Engineer: How does a binder cover exposed, greasy side chains while satisfying the charges and backbone groups around them? That is the problem at this mostly helical site on a FLYWCH-type domain-containing protein from Bdelloidea.

The target sequence is: MQRLESEKGEPMLGYEGYIYTKERKTEEKIIFRCQNRLCKGRCHTDPSMTIFIKRPTAHCHGPSIDQILVIEFKNKIKARAVISNEPTSTILFSELKSCSLDAAAPLPTMATLQRTIRRQREAPTSIPDELKKQPIKKIEDTTKRL

The starting minibinder is: MSEEKKSKDEEDEEFVKKAEKFGKYLMEFFKAAKEEDETDDESIEEKKEFAFRNIDIAMRRLKDDPEAYRRLKRIKKKLKKFFK

Structure prediction before any mutation:
């Protein structure tokens, strides 16, 4: 079960090659629907997205792990962009180093990914520059700090 | 075709396409790093080692498919020119 985020930061779920968007959240569960508007695939999870309360129903289309990998990659670079002033190329290389060839093929163009990072930093929810971490170039071992 | 029944040739073609795209991303990526004045000798060498390690692993996986191997060898040549 993969925790993902939409462009607006809403919870999304990746599971077995399918992507689900939040339809509704209650105190006891999150109701997820397939991202494909024509598909009736549904599932329910606990609020922490750790277990299924209702297991996924059938989809009208095949799974695609590639689309989950792309969203996951985008989520990682956007999260990094929020907490640091690192150049876009530094953020992207850090994530590419941990990326398999399978994950790389479906990625958007380099220009698109750079624009994604820059747009994230221009969003109203970005943290102030004085709170951001130092550029990753100097801390290329940032993954070792985790 | 069912998602569970891919021939070896289809799997090799998918893998080669992924490797070609990955090689293109690395070259565009390193070019962008130069433009941002972020590269030093150690960073360039790390990126070079990463690129060639991955392409060599990919070529080894495809050693029994001469057409696919040749396509990856072409990517490796492009990487060598890029890092000259």

Analyst: Every structure and binding effect here is computed, not measured. The binder has 84 residues, so any residue we mention with a higher number belongs to the target.

Engineer: Take aspartate in place of Phe22, tyrosine in place of Glu28 and tryptophan in place of Phe29, all in the first helix. Phe22 touches Leu101 and Ala104, Glu28 has no steady partner, and Phe29 lies against Ser89, Leu92, Phe93, Leu96 and Met110.

Analyst: This variant is a poorer predicted binder than the start, with no reliable placement on the target. A charge facing Leu101 may be costly, but the substitutions cannot be separated.

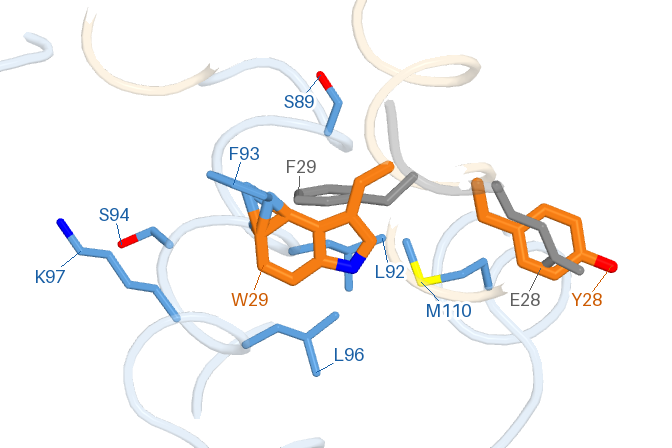
Tryptophan in place of Phe29 and tyrosine in place of Glu28 near Phe93, Leu96 and Met110, with old side chains gray, new ones orange and target residues blue. Each close-up shows one of several predicted models, with close polar atoms joined by dashes; the discussion ignores those that don't recur across predictions.

Engineer: What about valine in place of Phe50, which reaches from the second helix to Phe93, Leu96 and Lys97?

Analyst: It is predicted to diminish binding. The model cannot settle on a complex, perhaps because valine is too short to cover that surface.

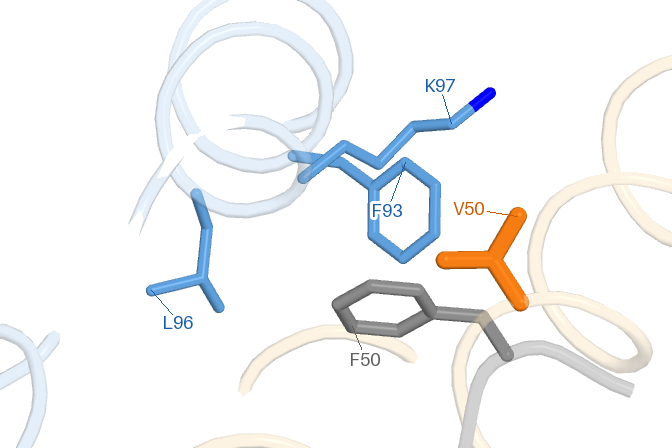
Valine in place of Phe50, beside Phe93, Leu96 and Lys97.

Engineer: Consider leucine in place of Lys21, phenylalanine in place of Tyr25, aspartate in place of Glu38 and methionine in place of Phe50. Lys21 and Tyr25 hydrogen-bond to the backbones of Ala105 and Pro108 respectively, loop residue Glu38 grazes Ser89 and Thr90, and Phe50 covers Phe93.

Analyst: The set is predicted to be damaging, and the pose becomes uncertain. Removing hydrogen-bond donors or the ring at 50 could each contribute.

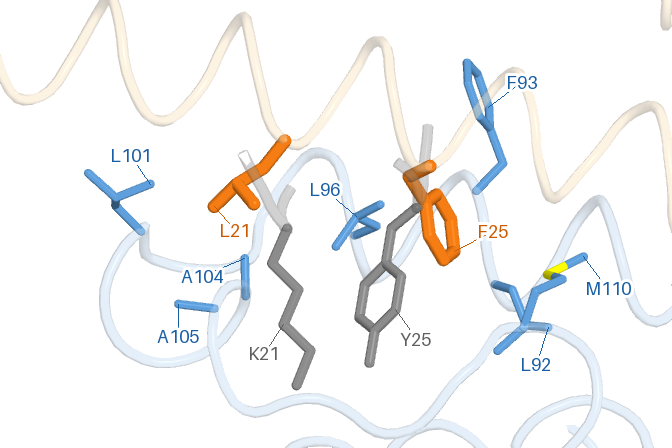
Phenylalanine in place of Tyr25 and leucine in place of Lys21, near Leu96, Ala105 and Met110.

Engineer: And arginine in place of Lys21, glutamine in place of Glu36, glutamate in place of Asp40 and arginine in place of Glu46? Lys21 meets Ala105, and Asp40 has no lasting contact. Glu36, late in the first helix, bonds to Thr88, Ser89 and Arg118, while Glu46, in the second, pairs with Lys97.

Analyst: That variant is less likely to bind, by the model. No dependable pose emerges, possibly because acids facing positive target residues are gone.

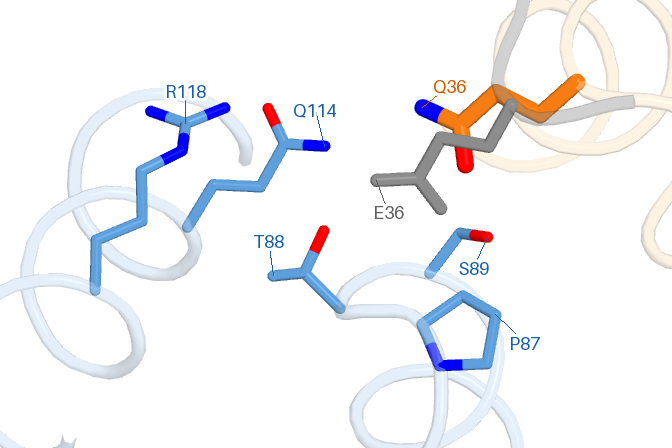
Glutamine in place of Glu36, near Thr88, Ser89 and Arg118.

Engineer: How does phenylalanine in place of Lys47 fare? The lysine rests on Phe93 from the second helix.

Analyst: It is predicted to be tolerated, with no clear gain, so the start remains the current lead. The ring also meets Phe93, and Thr39 bonds to Ser89, but Phe30 leaves Phe93 and Lys21 leaves Ala105. These changes may cancel.

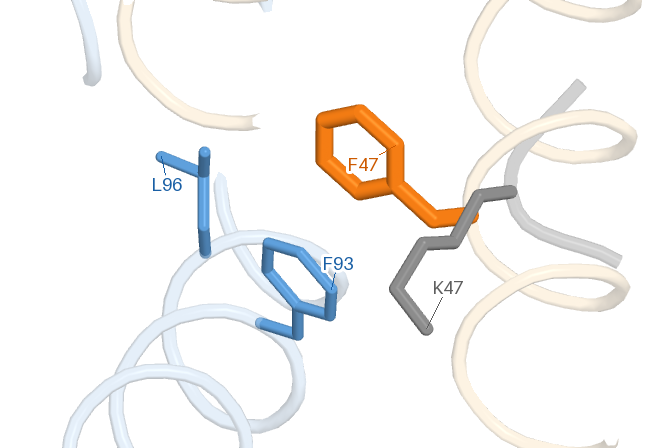
Phenylalanine in place of Lys47, beside Phe93 and Leu96.

Engineer: Suppose we have histidine in place of Phe15, phenylalanine in place of both Tyr25 and Glu28, and glutamate in place of Asp37. Phe15 touches Leu101 from the first helix, Tyr25 lies along Leu107 to Thr109, and neither acid holds a contact.

Analyst: Together they are predicted to diminish binding, leaving the binder's position unresolved. Polar histidine may suit Leu101 less well, though nothing isolates it.

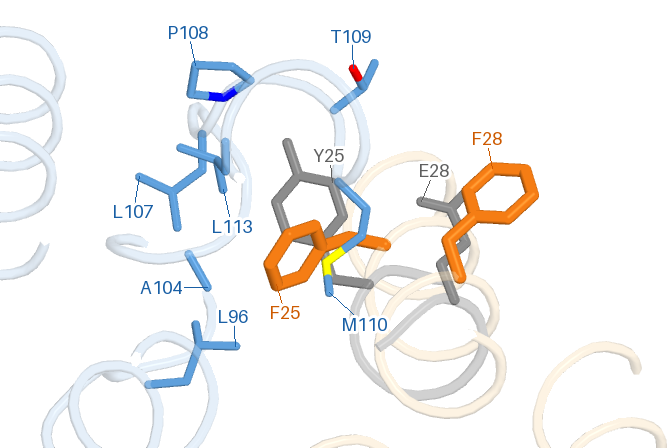
Phenylalanine in place of Tyr25 and Glu28, near Leu107, Pro108 and Met110.

Engineer: What does tryptophan in place of Phe29 do alone, in that patch around Leu92, Phe93 and Leu96?

Analyst: Predicted binding is about unchanged, and it is not kept. Tryptophan bonds to the Ser89 backbone and retains Phe93 and Met110, but loses both leucines, apparently an even trade. Its earlier companions therefore probably contributed to that first loss.

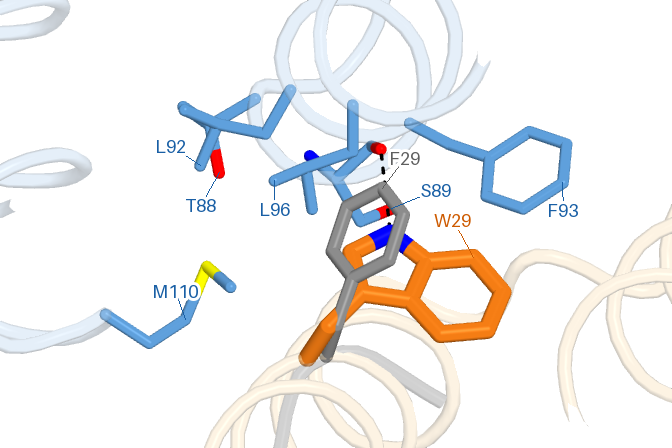
Tryptophan in place of Phe29, among Ser89, Leu92, Phe93, Leu96 and Met110.

Engineer: And methionine in place of Glu3, near the binder's amino terminus, with no steady target contact?

Analyst: It is predicted to be neutral, and the current lead stands. Methionine finds no partner either, presumably being too far away.

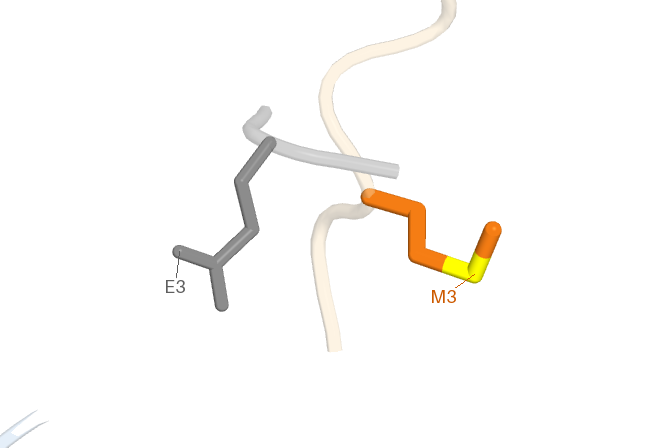
Methionine in place of Glu3, with the old binder laid onto the new pose and no target residue near enough to draw.

Engineer: Now take isoleucine in place of both Phe29 and Glu38, phenylalanine in place of Lys47 and valine in place of Asn54. Phe29 occupies the greasy patch, Glu38 skims Ser89 and Thr90, Lys47 touches Phe93, and Asn54, in the second helix, has no regular partner.

Analyst: This is predicted to boost binding greatly, and it becomes the current lead. Ile29 contacts Ser89, Leu92, Phe93 and Met110, Ile38 meets Pro87, Phe47 stays on Phe93, and Val54 brushes Leu101. Phe22 gains Leu96, while Glu36 loses its Arg118 salt bridge. Better nonpolar fit is a plausible reason. Phe47 did little alone, but no single substitution can claim the gain.

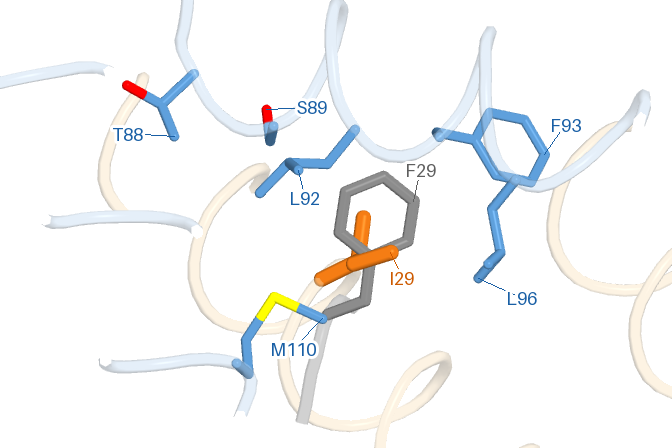
Isoleucine in place of Phe29, among Ser89, Leu92, Phe93 and Met110.

Engineer: From there, what about glycine in place of Ala33, arginine in place of Glu36 and methionine in place of Phe47? Ala33 grazes Ser89, Glu36 bonds to the Thr88 and Ser89 backbone, and Phe47 touches Phe93.

Analyst: The variant is a much poorer predicted binder, without a trustworthy pose. Arginine cannot accept hydrogen bonds as glutamate does, and glycine may loosen the first helix.

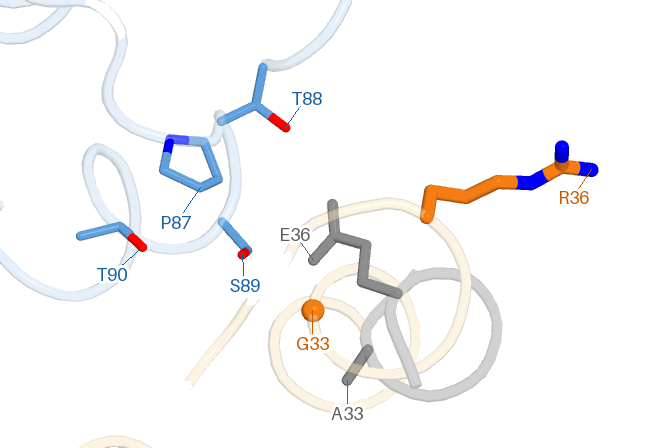
Arginine in place of Glu36 and glycine in place of Ala33, near Pro87, Thr88 and Ser89.

Engineer: Consider histidine in place of Lys18, leucine in place of Glu36 and tryptophan in place of Glu46. Lys18, in the first helix, pairs with Asp102, Glu36 holds Thr88 and Ser89, and Glu46 pairs with Lys97.

Analyst: Those are predicted to be severely damaging. The model finds no convincing complex, perhaps because polar anchors disappear across the interface at once.

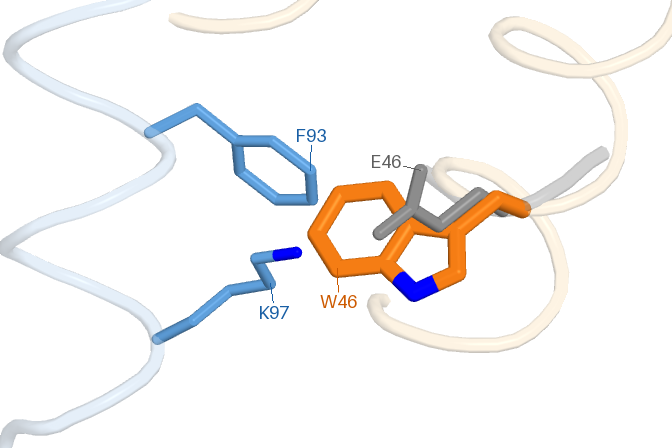
Tryptophan in place of Glu46 near Phe93 and Lys97, with the variant laid onto the earlier design's pose.

Engineer: What of tyrosine in place of Phe50, now resting on Phe93 and Lys97?

Analyst: By the model, it is far less likely to bind. Yet the ring keeps both partners, and tyrosine bonds to the backbones of Leu96 and Cys99. The contacts don't explain the loss, though stripping water from the hydroxyl might cost more than those bonds return.

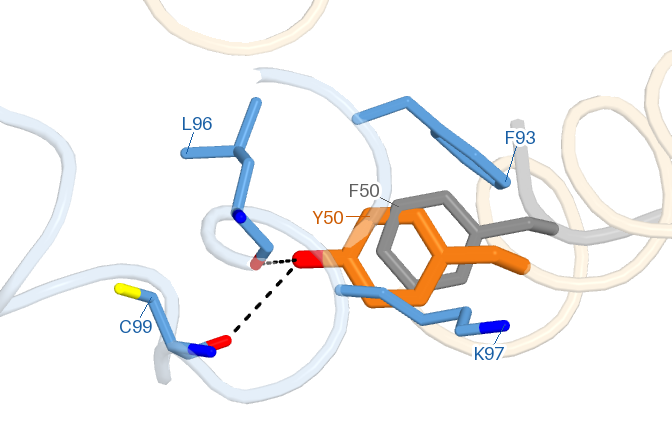
Tyrosine in place of Phe50, beside Phe93, Leu96, Lys97 and Cys99.

Engineer: And serine in place of Glu36, valine in place of Ile38 and asparagine in place of Arg61? Glu36 bonds to Thr88 and Ser89, Ile38 touches Pro87, and Arg61, in the second helix, has no steady contact.

Analyst: The combination is predicted to diminish binding sharply, and its placement is unclear. The shorter side chains at 36 and 38 may fail to reach their partners.

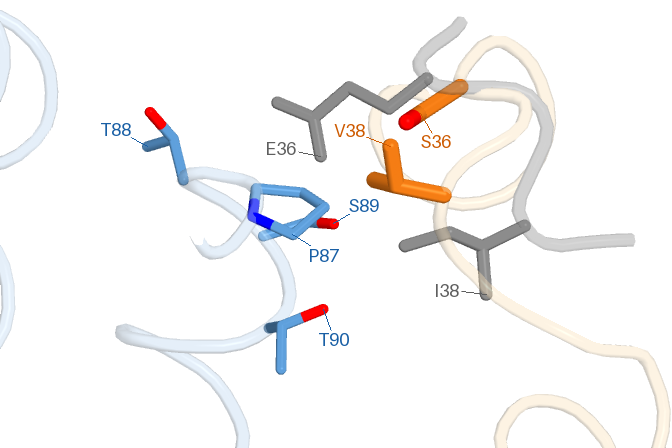
Serine in place of Glu36 and valine in place of Ile38 near Pro87, Thr88 and Ser89, with the variant laid onto the earlier design's pose.

Engineer: How about leucine in place of Ala32, which only just reaches Ser89 and Gln114 from the first helix?

Analyst: That is predicted to be advantageous, and it joins the current lead. Leucine settles against Thr88, Ser89 and Gln114, probably filling space that alanine leaves open.

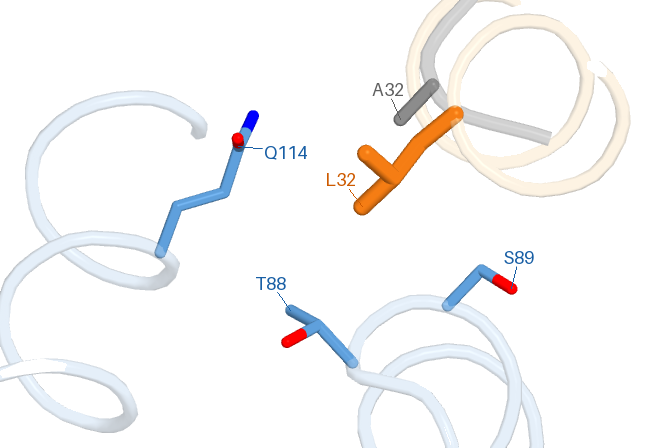
Leucine in place of Ala32, beside Thr88, Ser89 and Gln114.

Engineer: Take asparagine in place of Lys21, aspartate in place of Glu36 and arginine in place of Glu42. Lys21 bonds to the backbones of Ala105 and Leu107, Glu36 to those of Thr88 and Ser89, and Glu42, in the second helix, has no firm partner.

Analyst: We get a far poorer predicted binder. Neither Asn21 nor Arg42 holds a contact, Asp36 keeps Ser89 but loses Thr88, and Lys18 parts from Asp102. Reach seems to matter even when the acid is preserved, though the blame may be shared.

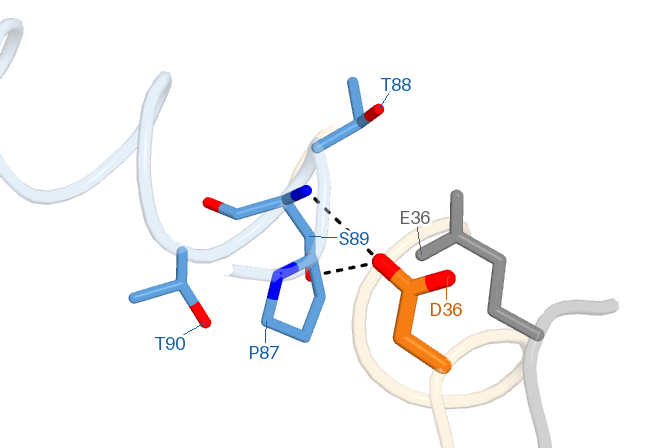
Aspartate in place of Glu36, near Pro87, Thr88 and Ser89.

Engineer: What about valine in place of Tyr25, tyrosine in place of Glu42, leucine in place of Glu46 and alanine in place of Phe47? Tyr25 touches Leu96, Leu107 and Met110, Glu42 lacks a partner, Glu46 pairs with Lys97, and Phe47 meets Phe93.

Analyst: This variant is much less likely to bind, by the model, which gives no secure pose. Uncovering Phe93 and dropping the Lys97 salt bridge are possible causes.

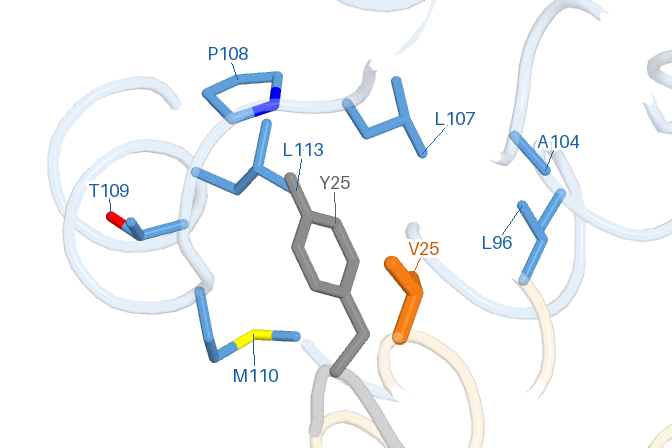
Valine in place of Tyr25, near Leu96, Leu107 and Met110.

Engineer: Consider tyrosine in place of Phe22, and aspartate in place of both Tyr25 and Arg53. Phe22 touches Leu96, Leu101 and Ala104. Tyr25 has its nonpolar contacts plus bonds to the Leu107 and Pro108 backbone, while Arg53, in the second helix, has no steady contact.

Analyst: These are predicted to boost binding, giving a new current lead. Tyr22 keeps the ring's partners and bonds to the Leu96 backbone. Asp25 touches only Met110, and Asp53 finds no partner. Glu28 now bonds to the Met110 backbone, Ile29 reaches Leu96, and Leu32 leaves Thr88 and Ser89. A smaller residue at 25 may let the helix reseat, but size alone is no guarantee, since the valine variant loses, and the credit stays with the group.

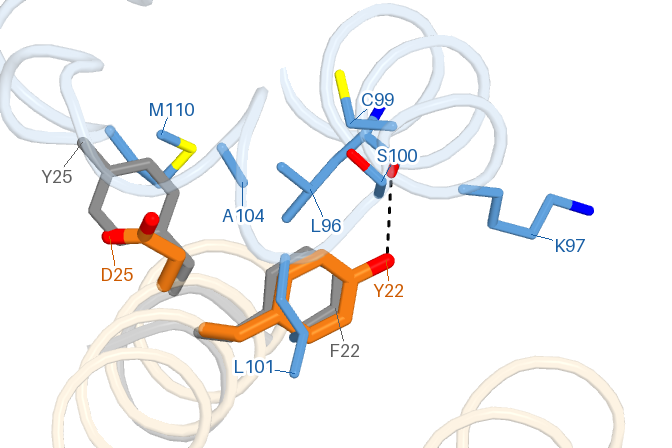
Tyrosine in place of Phe22 and aspartate in place of Tyr25, near Leu96, Leu101, Ala104 and Met110.

Engineer: And isoleucine in place of Glu36, which touches Pro87 and bonds to Thr88 and Ser89?

Analyst: It is predicted to be highly damaging. Ile36 holds no contact, the binder shifts, and Leu32 loses its contact with Met110. Glutamate probably caps the start of the target's helix, accepting hydrogen bonds from exposed backbone amides. That would fit the losses in every variant that changes its length or chemistry.

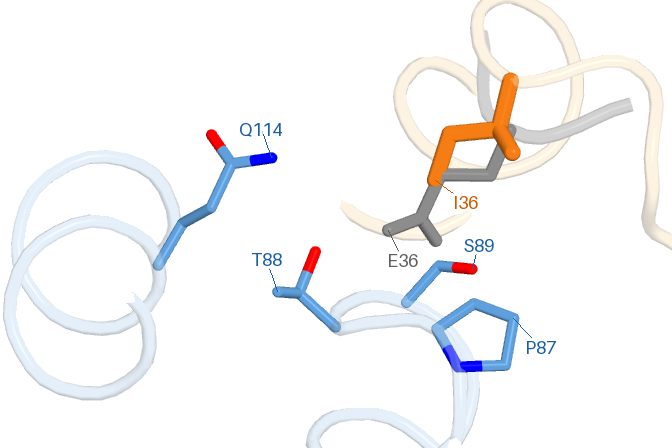
Isoleucine in place of Glu36, near Pro87, Thr88 and Ser89.

Engineer: Which design comes out best overall?

Analyst: The one carrying Tyr22, Asp25, Ile29, Leu32, Ile38, Phe47, Asp53 and Val54. It is a far better predicted binder than the start, with a confidently modelled interface.

Its sequence is: MSEEKKSKDEEDEEFVKKAEKYGKDLMEIFKLAKEEDITDDESIEEFKEFAFDVIDIAMRRLKDDPEAYRRLKRIKKKLKKFFK

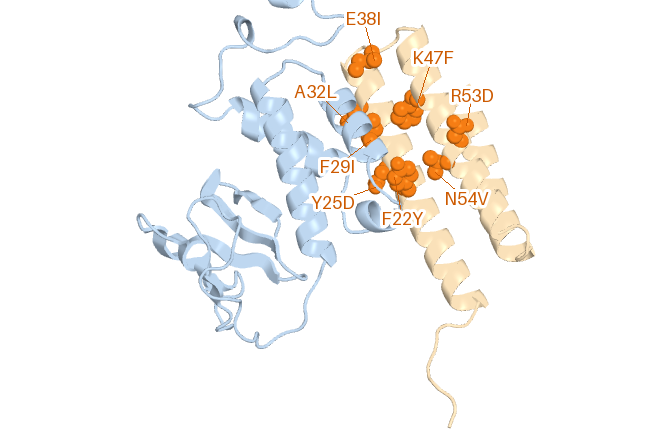
The final complex, with the target pale blue, the binder pale orange and side chains that differ from the start as orange spheres.

Engineer: So what does this target want from a binder?

Analyst: The predictions favor a nonpolar center with polar anchors around it. Ile29, Leu26, Phe47 and Phe50 cover the region around Phe93, while Phe15 and Tyr22 cover Leu101. Leu32 fills space by Met110 and Gln114, and Ile38 meets Pro87. Single substitutions most directly support glutamate at 36, phenylalanine at 50 and leucine at 32.

At the rim, the model favors Lys18 facing Asp102, Glu46 facing Lys97, Asp40 facing Lys137, and Lys21 and Glu28 bonding to target backbone, though none is tested alone. It argues against replacing Glu36, shrinking Phe50 or giving it a hydroxyl, and removing several polar anchors together. An extra hydrogen bond does not by itself make a better predicted binder.